# Editing a minibinder against a helical surface of a DUF2239 protein

The binder covered a patch of helices on a bacterial DUF2239 family protein, where aromatic and other nonpolar side chains lay among histidines and charged groups. All structures and outcomes here were computed predictions, not laboratory measurements.

Target sequence: LAMVELLLAGGADVGGASVALRKLVEEARRSQSGRARQAQERAYHFMNAMAGDLPGFEEATRALFAGDREGFAERIAGWPTDVREHAAWLASDGES

Starting 63-residue minibinder: SAETIKELFRAVMTFESDEDLRERLRRMLRKFGLSREELEDYIRDYVKPAKQEEALEIVREAA

Structure prediction before any mutation:
Amino acid sequence: LAMVELLLAGGADVGGASVALRKLVEEARRSQSGRARQAQERAYHFMNAMAGDLPGFEEATRALFAGDREGFAERIAGWPTDVREHAAWLASDGES
Amino acid sequence: SAETIKELFRAVMTFESDEDLRERLRRMLRKFGLSREELEDYIRDYVKPAKQEEALEIVREAA
Repeated sequence: LAMVELLLAGGADVGGASVALRKLVEEARRSQSGRARQAQERAYHFMNAMAGDLPGFEEATRALFAGDREGFAERIAGWPTDVREHAAWLASDGES
Repeated sequence: SAETIKELFRAVMTFESDEDLRERLRRMLRKFGLSREELEDYIRDYVKPAKQEEALEIVREAA
């Protein structure tokens, strides 16, 4: 709860995509384990910082929070190699 | 913030020497007004474990 509230407070930008992403984070928090949720949230913040203006960012974000590993990998495949690999690493950090 | 994450990632991916990394991290503390503890938290959250130890050691010394 506190982490979701912090993310929402930090993402005060207006826009349909930002609102939709905030709601996805809230839903993921309620339905997923804490490790997976934390990894997804860290991956999102990194991607927003480093790839927010790159093609496929919104689709990658949706795939990330949907747990769609193949879709996520496809959407980030064209990003600069260091950004792509790091985002994938963050997204998978919470998996067993 | 996004700007802090950007600068941290670029620093840890592109530094040329330990002294270069130290200077970049020290500059980040001043530029963003971060405490040493705050920068360490960003490092723990966003830097791969292999590079984390090096970056944390440098931040501790830079303060």

On the binder's first helix, Ala2, Ile5 and Lys6 gathered around target Ala49, while Phe9 reached target Phe46, Met50, Asp82, Val83 and His86. Binder Asp45, Tyr46, Lys48 and Pro49 formed a second stretch, running from target Arg42 to Trp89. Each variant was made from, and compared with, the best design so far, called the parent.

## The two contact stretches

The first variant changed isoleucine 5 to phenylalanine, aspartate 45 to phenylalanine and lysine 48 to isoleucine, and it ranked far lower. In the parent, Ile5 had rested against target His45, Phe46 and Ala49, Asp45 against target Arg42, and Lys48 against target His86 and Trp89. The variant could not be placed reliably, so crowding and lost charge pairing were only possible explanations.

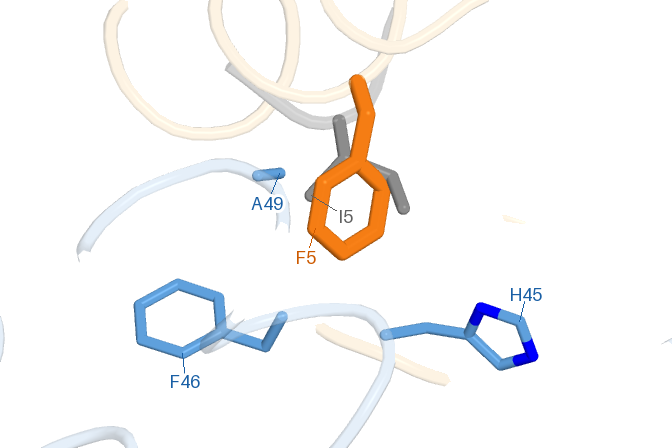
Isoleucine 5 to phenylalanine is overlaid on the parent's pose near target His45, Phe46 and Ala49, with the old side chain gray, the new one orange and target residues blue. Here and below, any dashes link polar atoms that lie close in one sampled model; the text counts only contacts that most of the models share.

Changing lysine 6 to isoleucine, phenylalanine 9 to tryptophan and tyrosine 46 to phenylalanine had a strongly negative predicted effect. Lys6 had touched target Ala49 and Met50, and Tyr46 had met target Arg42, Phe46 and Leu90. No dependable pose emerged. Tryptophan may have been too large for the site Phe9 filled, though the edits could not be separated.

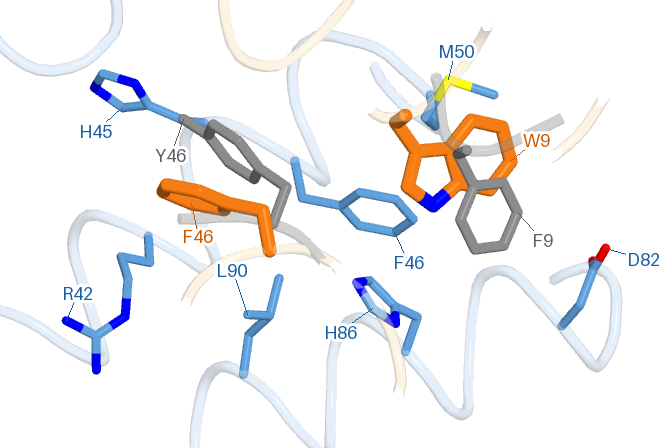
Phenylalanine 9 to tryptophan and tyrosine 46 to phenylalanine appear with target Arg42, Phe46, Met50 and His86.

## The rim and the surrounding scaffold

With threonine 4 to valine, methionine 13 to glutamine and arginine 36 to glutamate, the modelled interaction got much stronger. Position 13 only grazed target Asp82 before and after, and the other two made no lasting target contact, so the contacts did not explain the gain. A polar amide might suit an acidic neighbor better than methionine does. All three edits passed into the new parent.

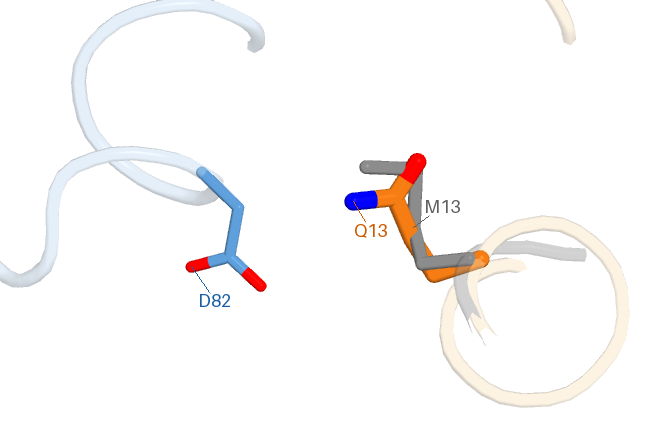
Methionine 13 to glutamine is shown beside target Asp82.

The next variant combined glutamate 7 to aspartate, leucine 29 to tyrosine and lysine 48 to arginine, and it ranked far lower. Arg48 stayed against target Trp89, left His86 and hydrogen-bonded to the backbone of target Glu85. Positions 7 and 29 did not engage the target, although a bulky tyrosine could have disturbed the binder's own fold.

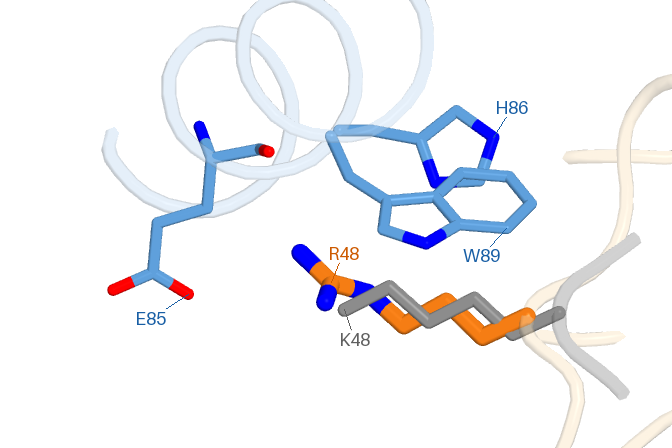
Lysine 48 to arginine is shown with target Glu85, His86 and Trp89.

Glutamate 16 to serine together with alanine 55 to valine was predicted to be advantageous. Neither loop position 16 nor position 55 in the fourth helix held a target contact, before or after, so any benefit was presumably indirect. Both edits were carried forward.

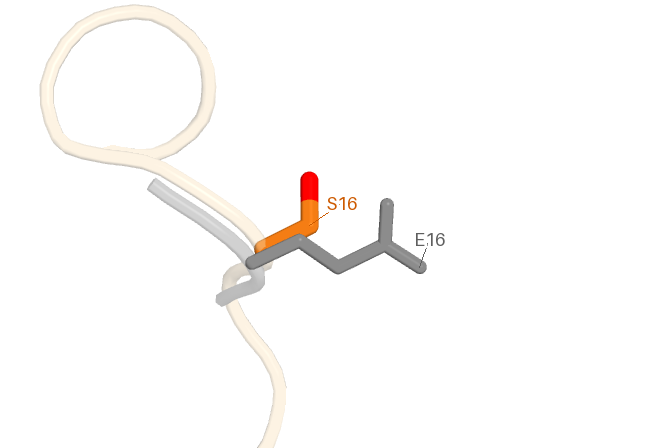
Glutamate 16 to serine is shown with no target residue near enough to draw.

## The first helix and the loops

The modelled interaction got weaker with lysine 6 to arginine, phenylalanine 9 to tyrosine and aspartate 45 to asparagine. Arg6 kept target Met50 and added packing and a backbone hydrogen bond at target Ala49. Tyr9 hydrogen-bonded to the backbone of target Asp82, and Asn45 remained against target Arg42. The new bonds may not have repaid the cost of burying a hydroxyl or removing a negative charge beside arginine.

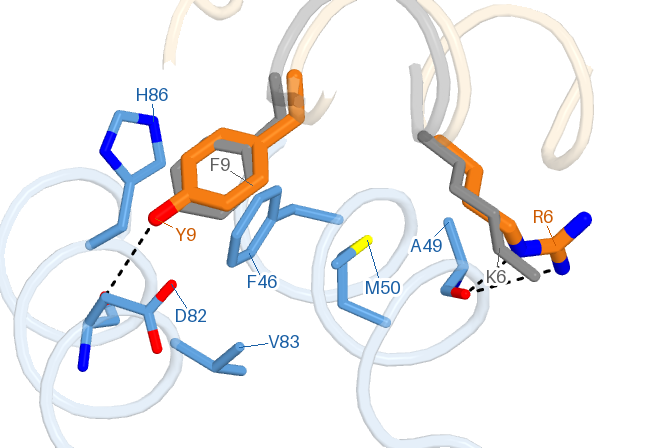
Phenylalanine 9 to tyrosine and lysine 6 to arginine appear with target Phe46, Ala49, Met50, Asp82 and His86.

Phenylalanine 15 to alanine with lysine 48 to arginine was predicted to be tolerated, without improving on the parent. Position 15 had no stable target contact in either form. Arg48 lost target His86 but retained Trp89, whose ring can accommodate either long, positively charged side chain.

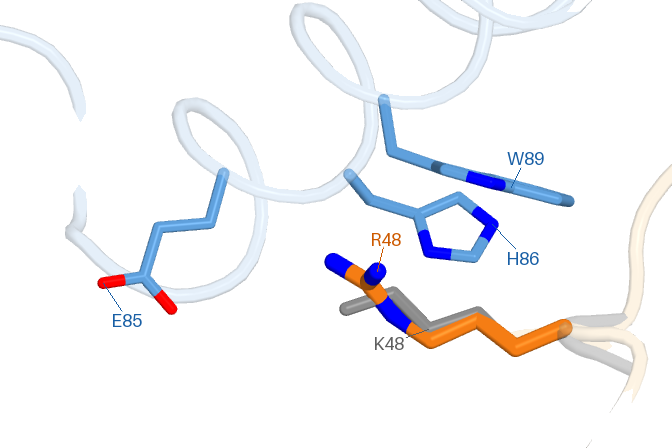
Target Glu85, His86 and Trp89 accompany the edit of lysine 48 to arginine.

Reverting glutamine 13 to methionine and serine 16 to glutamate was predicted to be very damaging. Met13 pressed against target Asp82, which glutamine had only brushed, while position 16 still made no contact. A nonpolar group against a carboxylate was a plausible cost, but the loop edit could also have contributed.

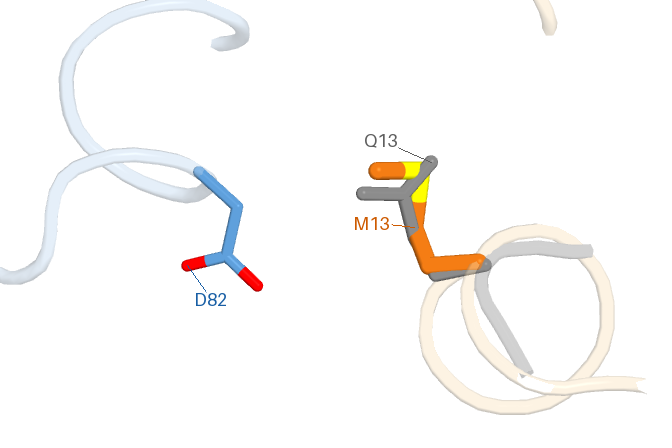
Glutamine 13 to methionine is shown beside target Asp82.

A variant carrying glutamate 7 to aspartate and lysine 48 to arginine ranked level with the parent and was not kept. Asp7 did not engage the target, and Arg48 again lay on target Trp89 without His86. This pointed to tyrosine 29 as the likely trouble in the earlier variant sharing these edits, although the parent had since changed.

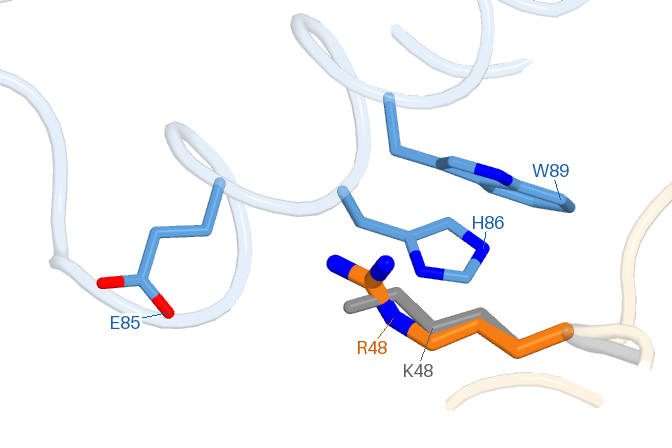
Lysine 48 to arginine appears near target Glu85, His86 and Trp89.

Pairing lysine 48 to arginine with lysine 51 to aspartate had a neutral predicted effect, and the parent stayed. Arg48 preserved the contact with target Trp89. Position 51 had no steady partner on the target, which may be why its charge could be reversed.

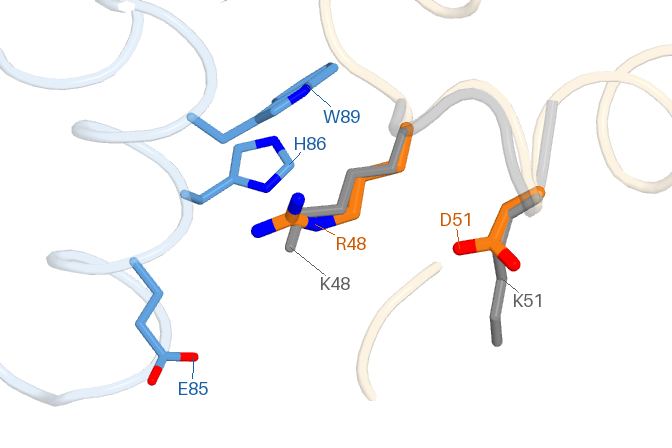
Lysine 48 to arginine and lysine 51 to aspartate are drawn with target Glu85, His86 and Trp89.

## Around target His86 and Trp89

Editing phenylalanine 9 to histidine and lysine 48 to phenylalanine sent the design far lower in rank. The parent's Phe9 had bridged target Phe46, Met50, Asp82 and His86, and its Lys48 had covered target His86 and Trp89. The variant had no trustworthy pose, but a smaller, more polar ring at position 9 might have bridged poorly.

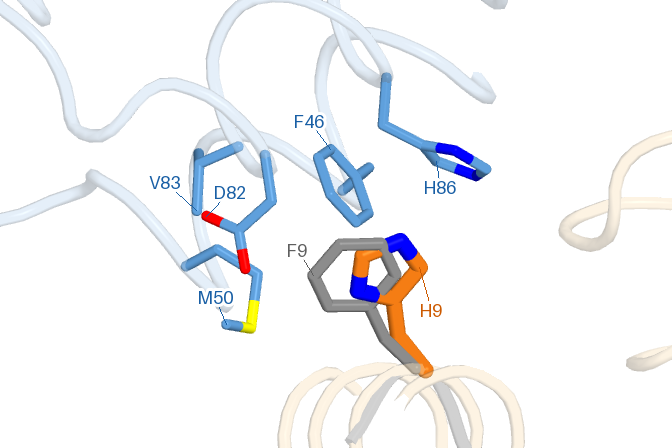
Phenylalanine 9 to histidine is overlaid on the parent's pose among target Phe46, Met50, Asp82, Val83 and His86.

When phenylalanine 9 to histidine came with aspartate 45 to tryptophan, the modelled interaction got much weaker. The binder shifted, and His9 left target Phe46 and Met50 to lie against His86 and Trp89, hydrogen-bonding to His86. Trp45 touched target Arg42 and His45. Elsewhere, binder Ala2 lost target Ala49 and binder Lys48 lost target His86, so the new contacts apparently came at the expense of the overall fit.

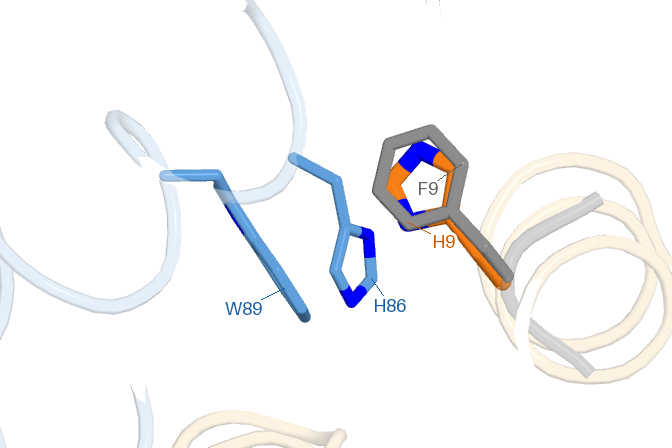
Phenylalanine 9 to histidine appears near target His86 and Trp89, with the parent overlaid on the variant's pose.

For valine 47 to isoleucine plus lysine 48 to isoleucine, the predicted effect was strongly negative. Position 47 skimmed target Trp89 either way, while Ile48 kept Trp89 and lost target His86. Arginine had given up that same contact harmlessly, so the cause may instead have been the missing charge or the branched bulk in this loop.

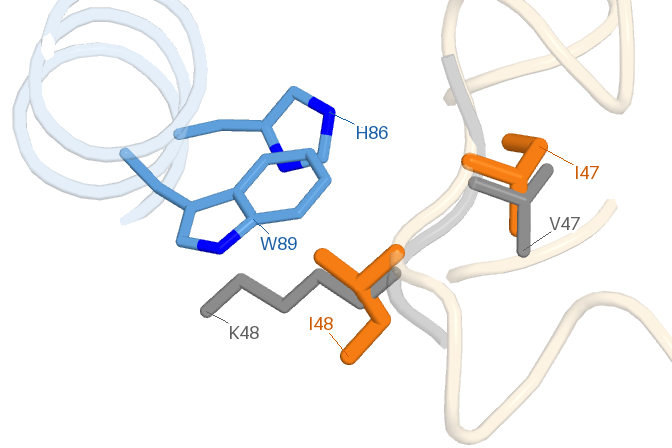
Valine 47 to isoleucine and lysine 48 to isoleucine are shown with target His86 and Trp89.

## Along the target helix from Arg42 to Ala49

Tyrosine 46 to phenylalanine with lysine 48 to arginine left the ranking about the same, and neither was adopted. The binder's new ring kept target Arg42 and Phe46, traded Leu90 for His45, and left the backbone hydrogen bond to target His86 intact. Arg48 rested on target Trp89. The tyrosine hydroxyl thus appeared dispensable.

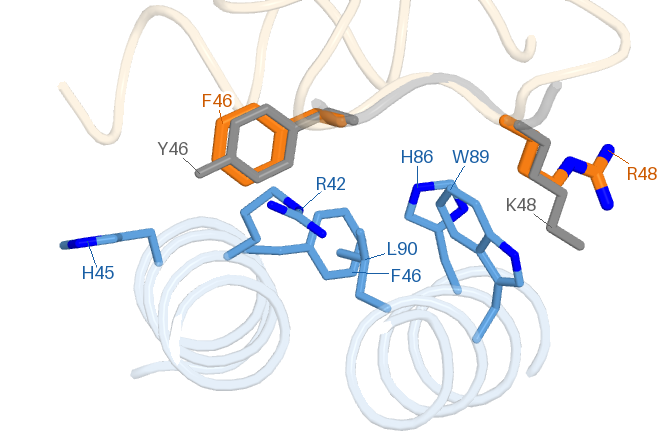
Tyrosine 46 to phenylalanine and lysine 48 to arginine appear with target Arg42, His45, Phe46, His86, Trp89 and Leu90.

Glutamate 19 to alanine with tyrosine 46 to phenylalanine was predicted to be tolerated, leaving the parent in place. Position 19 made no lasting target contact. Binder Phe46 again lost target Leu90 but held Arg42, Phe46 and the bond to His86, suggesting that the ring and backbone did the useful work.

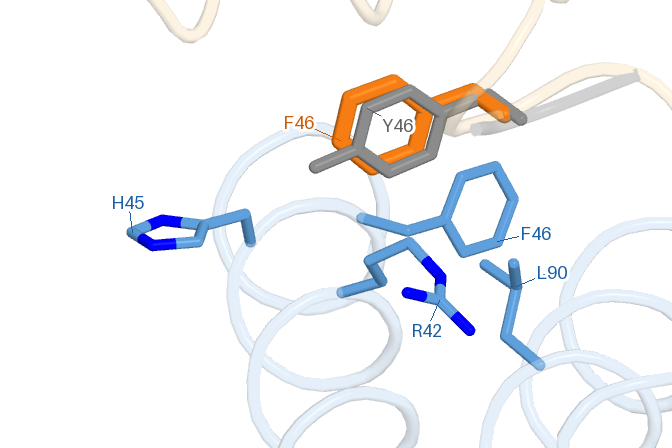
Tyrosine 46 to phenylalanine is drawn among target Arg42, His45, Phe46 and Leu90.

A variant with alanine 2 to phenylalanine, valine 47 to arginine and lysine 48 to valine ranked far lower. Ala2 had sat against target Ala49, Val47 had grazed target Trp89, and Lys48 had lain on target His86 and Trp89. Without a reliable pose, crowding at position 2 could not be distinguished from disruption of the loop.

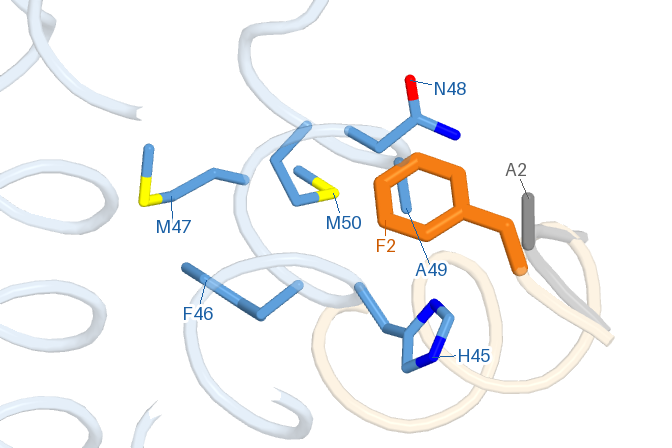
Alanine 2 to phenylalanine is overlaid on the parent's pose beside target His45 through Met50.

## The interface as a whole

The best design ranked far higher than the start. It carried threonine 4 to valine, methionine 13 to glutamine, glutamate 16 to serine, arginine 36 to glutamate and alanine 55 to valine.

Final sequence: SAEVIKELFRAVQTFSSDEDLRERLRRMLRKFGLSEEELEDYIRDYVKPAKQEEVLEIVREAA

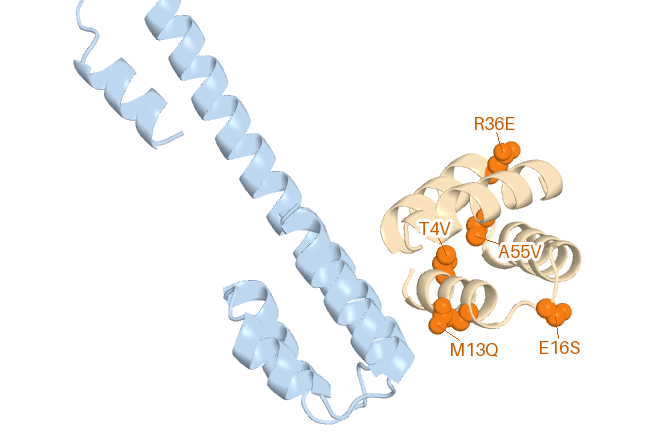
The final complex shows the target in pale blue, the binder in pale orange and the side chains that differ from the start as orange spheres.

The predictions favored keeping the main contact residues and adjusting their surroundings, though grouped edits made each preference an inference. On the binder's first helix, that meant small Ala2 and aliphatic Ile5 against target Ala49, Lys6 along target Met50, and phenylalanine at position 9 between target Phe46 and His86. Polar Gln13 seemed to suit the edge near target Asp82.

In the second stretch, the predictions favored acidic Asp45 beside target Arg42, tyrosine or phenylalanine at position 46, and lysine or arginine at position 48, joining Pro49 on target Trp89. They disfavored every variant that replaced Phe9, put a large aromatic at binder position 2, 5, 29 or 45, or made position 48 nonpolar, even when new hydrogen bonds formed.